Substitutions in a nanobody designed against a Ruminococcus DUF7674 protein

Target, a DUF7674 domain-containing protein from Ruminococcus: MIAYAELGAETITDRFPELREQTEAETVDGEFLPHVVFGNVFNRLTAELLMRDGYLSDETLHRIFDMYEEFAAEGDEEVQNLVQVTLLEPLWDDKTIYDRAEKLLGEHTRELWNCIGSYLREPS

Starting nanobody (VHH): QVQLVESGGGLVQAGGSLRLSCAASGRTLRIFAMGWFRQAPGKERESVAAIVLSSGRTHYADSVKGRFTISRDNSKNTVYLQMNSLKPEDTAVYYCAAAPNLDLLIIGGGAYWGQGTQVTVSS

Predicted structure:
């Protein structure tokens, strides 16, 4: 079980040493705020990688989605919320990004992805 | 469209207690966290307390720790702020807020806001 309270900068830098500078730049005074840090570090990068030709063979992109899948599978409810509303939901904003991201989902990120669809498509 | 309705404000003497309530209605599927902010005359709005609706995890401003308690009733889409040992410095308009995550409430960026309820603590 990955606990939301245990997430910190090293959660990112241990997996992605190449993102250390960006991760440290996103540090907020006083408290590590996972939605802010993970969102700012990964959302633009993920979108950029998904827009490239040959995205299916990009190793960084696969490592990102592997981390999302691990969080979705082994995270507590708040870690799953982080993945769903901060990391996956923005991928619904562009048709090309949506279509490409969907091909990279695993079993548990697919479940969260489908939850997003239920409230984005639900009648008002 | 989400509506937040606060209640429970009023006038109380220092050392007293009040309980605020905030009920959420409308399209609440994206609301994961709720909380309270306050704005005293001549001061900026500040976060007071917040709670994750699913897990019950809470966050408190240092100035209220040990005196205020936030809680939730998910069956009613309602959060409560129990305010004990009230001080004149707690006098403010208290606003309910809701957001898709707790971190947004902590940084002061709530997605939905109530109209506010006055709390006045007399010496």
């Amino acid at each position: 079980m990955i606990a939301y309270a245990e997430l910190g900068a090293e959660t990112i830098t241990d997996r992605f040493p190449e993102l250390r500078e960006q991760t440290e730049a996103e540090t907020v005074d006083g408290e590590f705020l996972p939605h802010v840090v993970f969102g700012n570090v990964f959302n633009r990068l993920t979108a950029e990688l998904l827009m490239r030709d040959g995205y299916l063979s990009d190793e960084t992109l696969h490592r990102i989605f592997d981390m999302y899948e691990e969080f979705a599978a082994e995270g507590d409810e708040e870690v799953q919320n982080l993945v769903q509303v901060t990391l996956l939901e923005p991928l619904w904003d562009d048709k090309t990004i949506y279509d490409r991201a969907e091909k990279l989902l695993g079993e548990h990120t697919r479940e969260l992805w489908n939850c997003i669809g239920s409230y984005l498509r639900e009648p008002s | 469209q989400v509506q937040l309705v606060e209640s429970g404000g009023g006038l109380v003497q220092a050392g007293g207690s009040l309980r605020l309530s905030c009920a959420a209605s409308g399209r609440t599927l994206r609301i994961f966290a709720m909380g309270w902010f306050r704005q005293a005359p001549g001061k900026e709005r500040e976060s007071v307390a917040a709670i994750v609706l699913s897990s019950g995890r809470t966050h408190y401003a240092d100035s209220v720790k040990g005196r205020f308690t936030i809680s939730r009733d998910n069956s009613k889409n309602t959060v409560y702020l129990q305010m004990n040992s009230l001080k004149p410095e707690d006098t403010a308009v208290y606003y309910c807020a809701a957001a898709p995550n707790l971190d947004l409430l902590i940084i002061g960026g709530g997605a939905y806001w109530g109209q506010g309820t006055q709390v006045t603590v007399s010496s």

The site was largely helical, with acidic residues (Glu77, Glu78, Glu89), a stretch from Leu33 to Val36, and Tyr4, Asn81, Val85 and Tyr119. All structures were generated by a model, and all binding effects were predicted from them, not measured. Numbering is sequential along each chain and follows no antibody scheme. Every substitution was in the binder, and each candidate was built on and compared with the baseline, the best design up to that point.

Candidate 1 carried N101H/D103E in CDR3. Asn101 had rested against target His35, while Asp103 had packed against target Leu33 and His35 and hydrogen-bonded to Tyr4 and the His35 backbone. With this pair, the predicted association with the target improved greatly, and the candidate became the baseline. His101 stayed against His35. Glu103 kept the aspartate's contacts, reached target Pro34 and added a hydrogen bond to the Val36 backbone. Its extra methylene probably placed the carboxylate better among the backbone amides, although either substitution may have contributed.

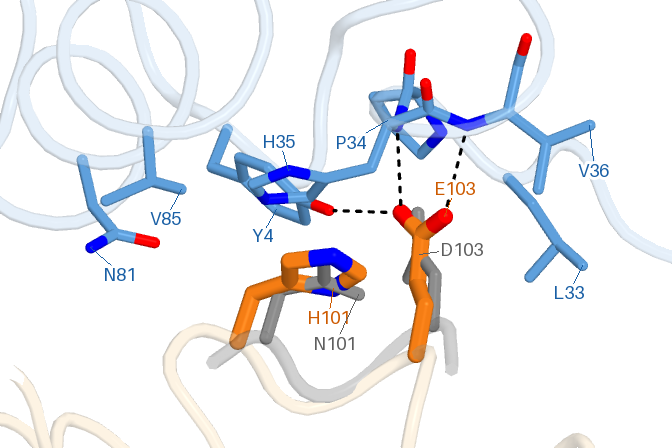
N101H/D103E near target Tyr4, Leu33 to Val36, Asn81 and Val85, with old side chains in gray, new ones in orange and target residues in blue. Dashes in these pictures mark polar contacts in a single prediction; the discussion ignores those that don't recur across predictions.

Candidate 2 carried R30K/E103I. Arg30, in CDR1, had formed a salt bridge with target Glu89 and leaned on Tyr119, and Glu103 had held the hydrogen bonds just described. Against the baseline, R30K/E103I was predicted to leave a far poorer binder. No reliable pose emerged. Lysine retained the charge, but an isoleucine side chain cannot accept hydrogen bonds, which made it the likelier cause.

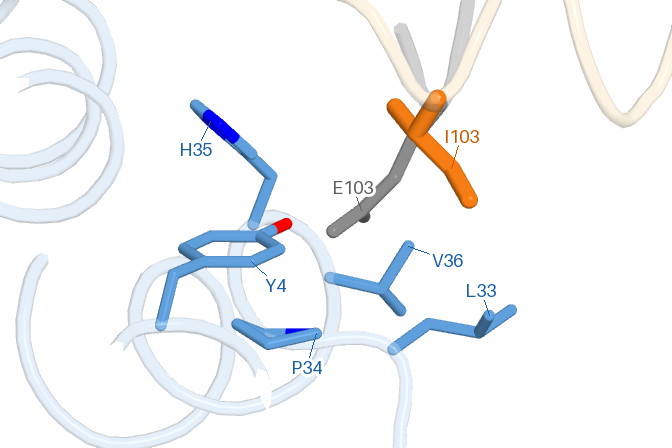
E103I beside target Tyr4 and Leu33 to Val36.

Candidate 3 combined S54R/S55R/P100G. In CDR2, Ser54 had hydrogen-bonded to target Glu77 and Ser55 had grazed Glu78. Pro100, in CDR3, had packed against target Val85 and made a backbone hydrogen bond to Asn81. Predicted binding went down sharply, and the nanobody could not be placed with confidence. Although arginines complement an acidic surface in charge, they may have been too bulky here, and glycine may have loosened CDR3.

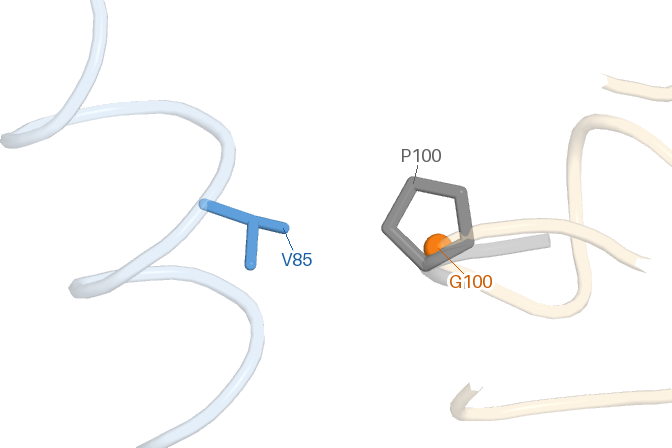
P100G beside target Val85.

Candidate 4, L29T/H101K, replaced a CDR1 leucine lying against target Tyr119 and the histidine lying against target His35. Our calculations indicated that it strongly disfavored complex formation. No dependable structure was available to show why. A flexible, charged lysine may have been a poor replacement for a flat ring, though the threonine could also have mattered.

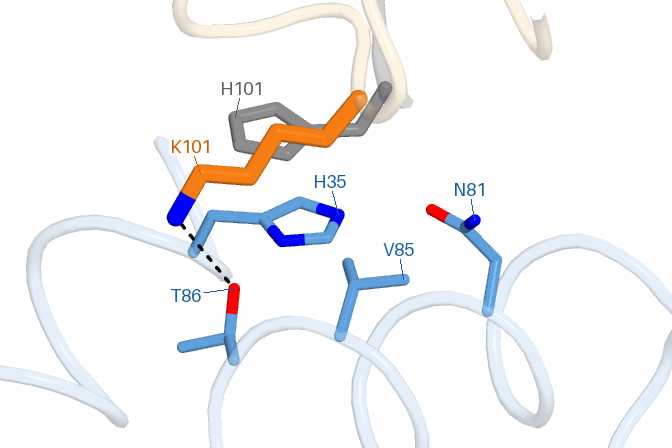
H101K among target His35, Asn81, Val85 and Thr86.

Candidate 5 carried R30S/R57D/E103Y. Arg30 had paired with target Glu89, Arg57 in CDR2 had paired with target Glu78 and touched Tyr4, and Glu103 had bonded to target Tyr4 and the backbone of His35 and Val36. With these changes, the modelled association deteriorated severely, leaving no credible pose. Neither salt bridge could survive, aspartate would probably repel Glu78, and tyrosine lacked the carboxylate, so each substitution was suspect.

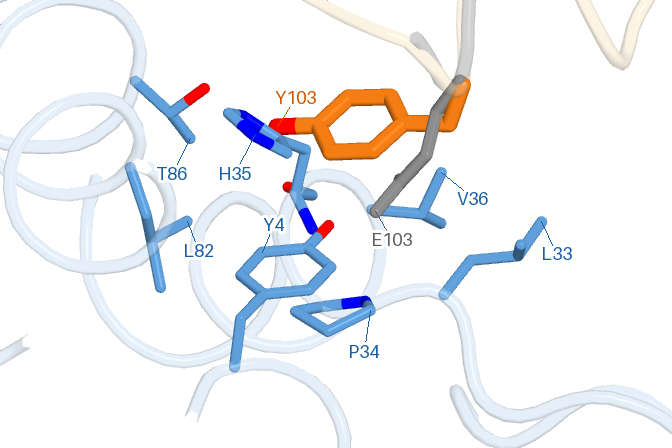
E103Y laid onto the earlier design's pose, with target Tyr4, Leu33 to Val36, Leu82 and Thr86.

Candidate 6, V52T/H101N/E103D, changed a CDR2 valine that had packed against target Glu78 and restored the original CDR3 residues beside target His35. It was predicted to bind far more poorly than the baseline, and its placement was uncertain. Undoing the earlier gain could have accounted for this, so the effect of the polar threonine remained unknown.

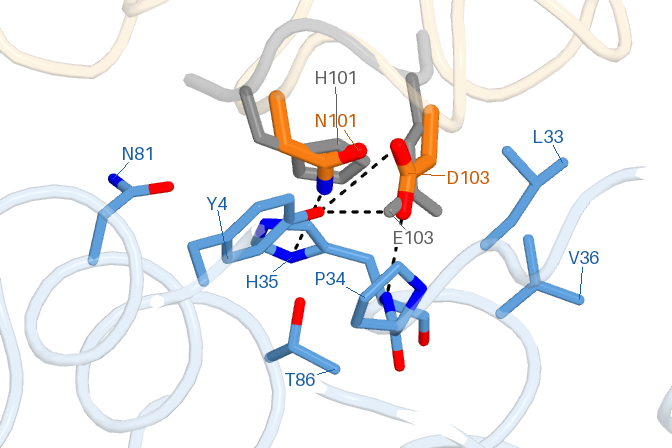
H101N/E103D with target Tyr4, Leu33 to Val36, Asn81 and Thr86.

Candidate 7 carried P100T/E103T. Pro100 had contacted target Asn81 and Val85, and Glu103 had contacted target Tyr4 and Leu33 to Val36. Computed binding fell steeply, with no trustworthy arrangement of the complex. Threonine was probably too short to reproduce the glutamate's hydrogen bonds, and at position 100 it lacked the ring that restrains the backbone.

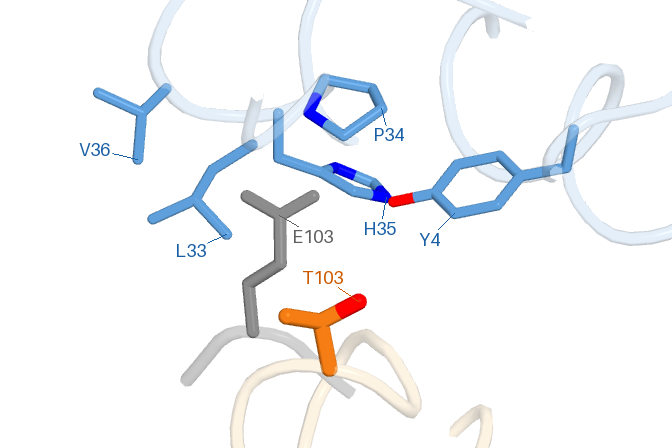
E103T next to target Tyr4 and Leu33 to Val36.

Candidate 8 made R27G/F32L in CDR1, where Arg27 had only brushed target Tyr119 and Phe32 had lain against target Asn81. The calculations indicated that this pair heavily disfavored the complex. The new contacts could not be established. Leucine may have failed to replace the flat aromatic face, or glycine may have made the loop too mobile while removing a positive charge near an acidic target.

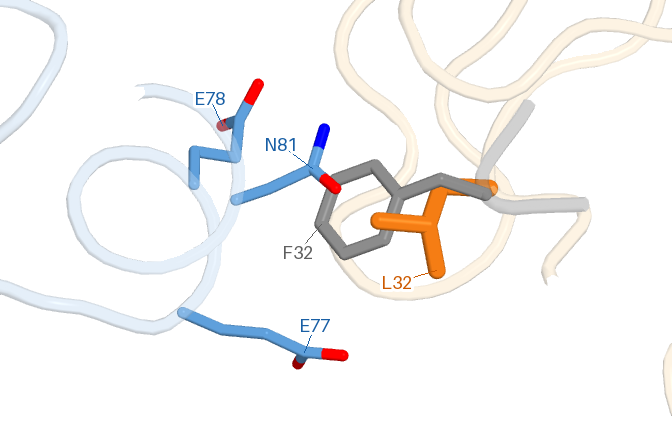
F32L by target Glu77, Glu78 and Asn81.

Candidate 9 carried R30P/F32Y. Arg30 had engaged target Glu89 and Tyr119, and Phe32 had engaged target Asn81. With R30P/F32Y, the predicted association weakened. Pro30 still packed against Tyr119 and Tyr32 against Asn81, but the salt bridge was gone. That loss was a plausible cause, though the added hydroxyl may have had its own cost.

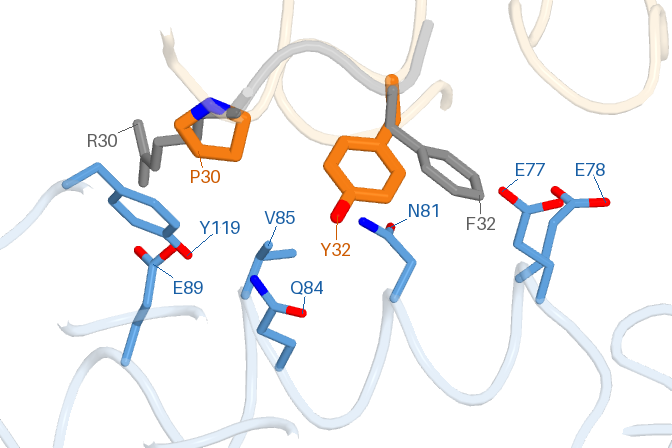
R30P/F32Y with target Glu77, Asn81, Val85, Glu89 and Tyr119.

Candidate 10 combined L29A/V52I/G110A. Leu29 had rested on target Tyr119 and Val52 on target Glu78, while Gly110 in CDR3 had made no lasting contact. Against the baseline, this was predicted to give a far better binder, and it became the new baseline, retaining N101H/D103E. Ile52 remained against Glu78, Ala29 only skimmed Tyr119, and Ala110 still had no steady partner. Elsewhere, binder Phe32 gained packing against target Glu77 and binder His101 against target Val85, while binder Arg57 lost its contact with target Tyr4. The larger isoleucine may have filled space better, or the loops may have settled differently, but the contacts did not single out one substitution.

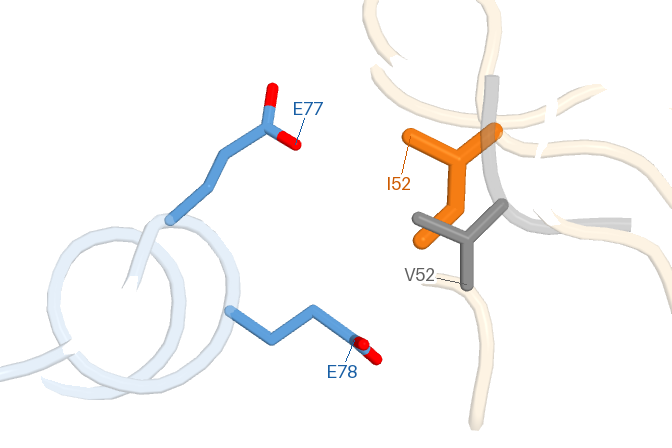
V52I beside target Glu77 and Glu78.

Candidate 11 carried R27K/E103L. In this baseline, Arg27 had hydrogen-bonded to the backbone of target Pro123, and Glu103 to target Tyr4 and the backbone of His35 and Val36. Predicted binding dropped greatly, and no convincing pose was found. Leucine approaches glutamate in size but is nonpolar, which suggested that bulk alone was insufficient at position 103. Lysine may also have missed the Pro123 bond.

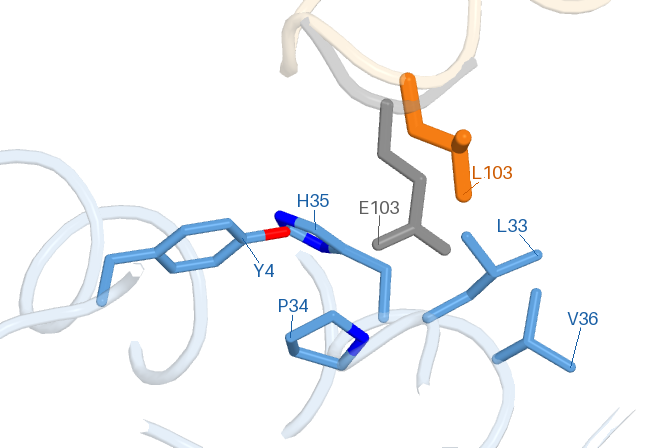
E103L near target Tyr4 and Leu33 to Val36.

Candidate 12 carried F32R/H101N/E103D. Phe32 had packed against target Glu77 and Asn81, His101 against target His35 and Val85, and Glu103 had bonded to the target backbone nearby. Our calculations showed complex formation to be much less favorable, with no well-defined pose. Any attraction between the arginine and Glu77 apparently failed to offset losing the aromatic ring and reverting the CDR3 pair.

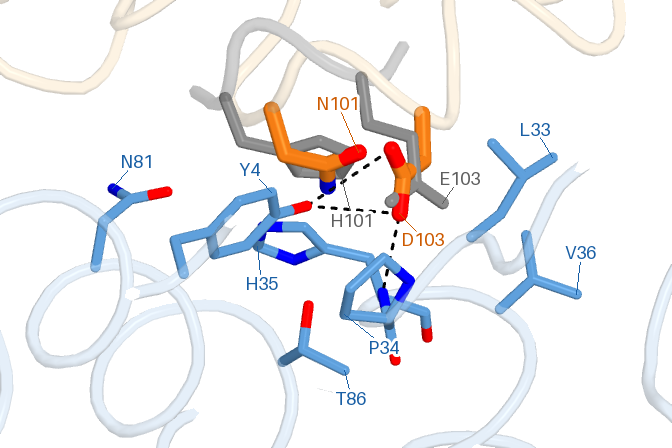
H101N/E103D among target Tyr4, Leu33 to Val36, Asn81 and Thr86.

Candidate 13, P100L/E103L, replaced the proline at target Asn81 and Val85 and the glutamate at target Tyr4, Leu33, His35 and Val36. With both leucines, the computed association worsened greatly, and the binding geometry was unresolved. Added hydrophobic surface probably could not make up for a less constrained loop and the missing carboxylate.

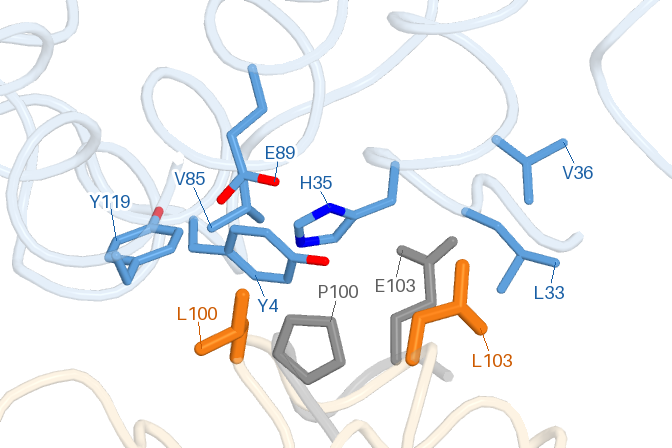
P100L/E103L with target Tyr4, Leu33, His35, Val36, Val85, Glu89 and Tyr119.

Candidate 14 carried F32L/E103Y. Phe32 had lain across target Glu77 and Asn81, and Glu103 had bonded to target Tyr4, His35 and Val36. Relative to the baseline, the result was predicted to be a much weaker binder. It had no reliable pose. Both substitutions had appeared in earlier unfavorable combinations, consistent with a need for the ring at 32 and the carboxylate at 103, but neither was tested alone.

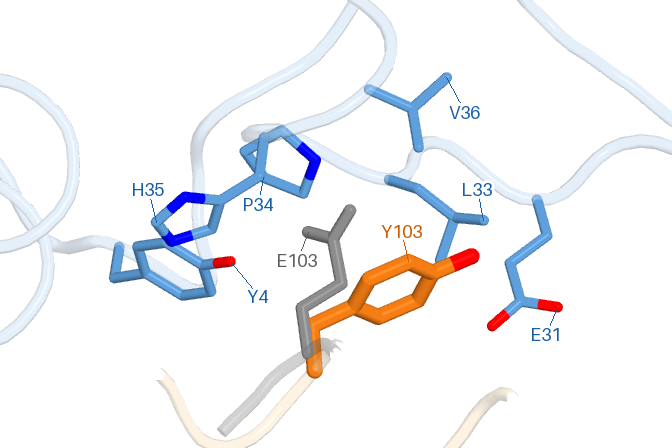
E103Y laid onto the earlier design's pose, with target Tyr4, Glu31 and Leu33 to Val36.

Candidate 15 combined F32W/I52L/S55P. Phe32 had contacted target Glu77 and Asn81, Ile52 had packed against target Glu78, and Ser55 had lightly touched Glu77. Modelled binding went down by a wide margin. Trp32 kept Asn81 but lost Glu77, Leu52 stayed against Glu78, and Pro55 made no steady contact. Binder Arg27 gained a hydrogen bond to the backbone of target Tyr119. The larger ring may have fitted poorly, or the altered branching and the proline may have reshaped CDR2.

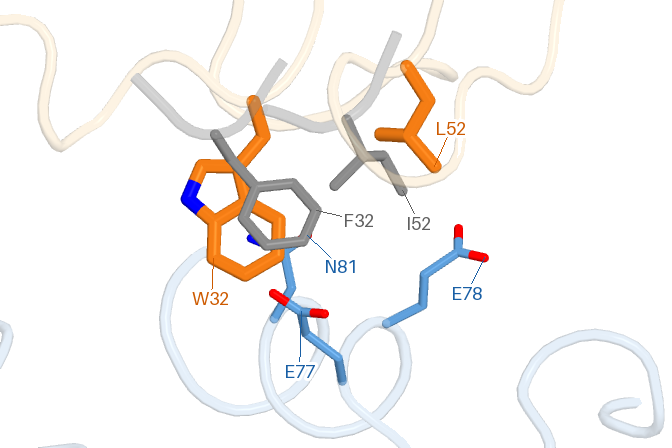
F32W/I52L beside target Glu77, Glu78 and Asn81.

Candidate 16 carried F32Y/S54G. Phe32 had rested on target Glu77 and Asn81, and Ser54 had hydrogen-bonded to Glu77. Our calculations indicated that the pair disfavored complex formation. Tyr32 preserved the packing and made its own hydrogen bond to Glu77, while Gly54 lost steady contact. Binder Arg27 gained bonds to the backbone of target Tyr119 and Glu122. These additions did not explain the decline, which may have reflected the lost serine bond, a more flexible CDR2 or the cost of burying the tyrosine hydroxyl.

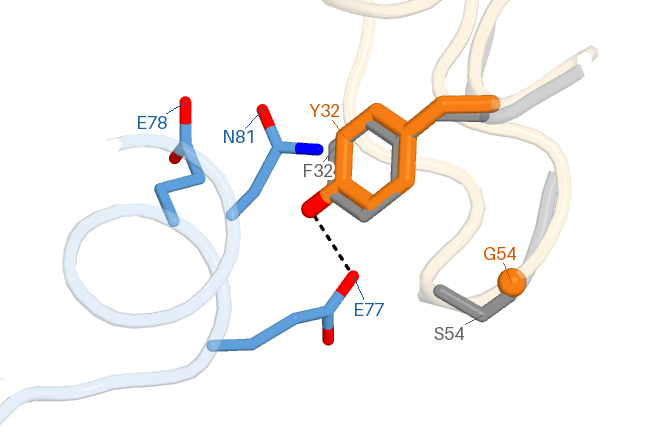
F32Y/S54G near target Glu77, Glu78 and Asn81.

The best design overall was candidate 10, carrying L29A/V52I/N101H/D103E/G110A. It was predicted to bind far better than the starting nanobody, although confidence in its modelled interface was only moderate.

Final sequence: QVQLVESGGGLVQAGGSLRLSCAASGRTARIFAMGWFRQAPGKERESVAAIILSSGRTHYADSVKGRFTISRDNSKNTVYLQMNSLKPEDTAVYYCAAAPHLELLIIGGAAYWGQGTQVTVSS

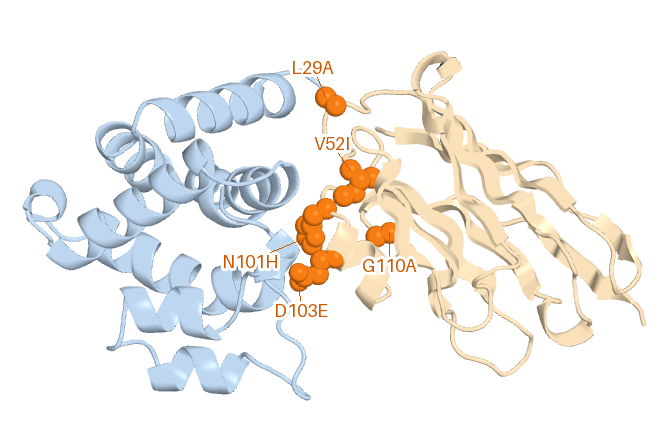
The whole final complex, with the target in pale blue, the binder in pale orange and the side chains that differ from the start as orange spheres.

The predictions favored a binder with glutamate at position 103, long enough to bring a carboxylate to target Tyr4 and the backbone of His35 and Val36. Beside it they favored histidine at 101, against target His35 and Val85, and proline at 100, against target Asn81 and Val85. Every candidate that replaced Glu103, whether with a hydrophobic, aromatic or shorter polar residue, fared far worse. Substitutions always came in groups, however, so each preference at a single position remained an inference.

Across the rest of the site, the favored binder met each of the target's glutamates with a polar partner: Arg30 for Glu89, Arg57 for Glu78 and Ser54 for Glu77. It packed a phenylalanine at 32 against target Glu77 and Asn81 and a branched, nonpolar isoleucine at 52 against target Glu78, and it accommodated alanine at 29 and 110. The predictions argued against combinations that removed those polar partners, replaced Phe32 even with another aromatic residue, put glycine at 27, 54 or 100, or added positive charge at 32, 54, 55 or 101 at the expense of side chains that already fitted.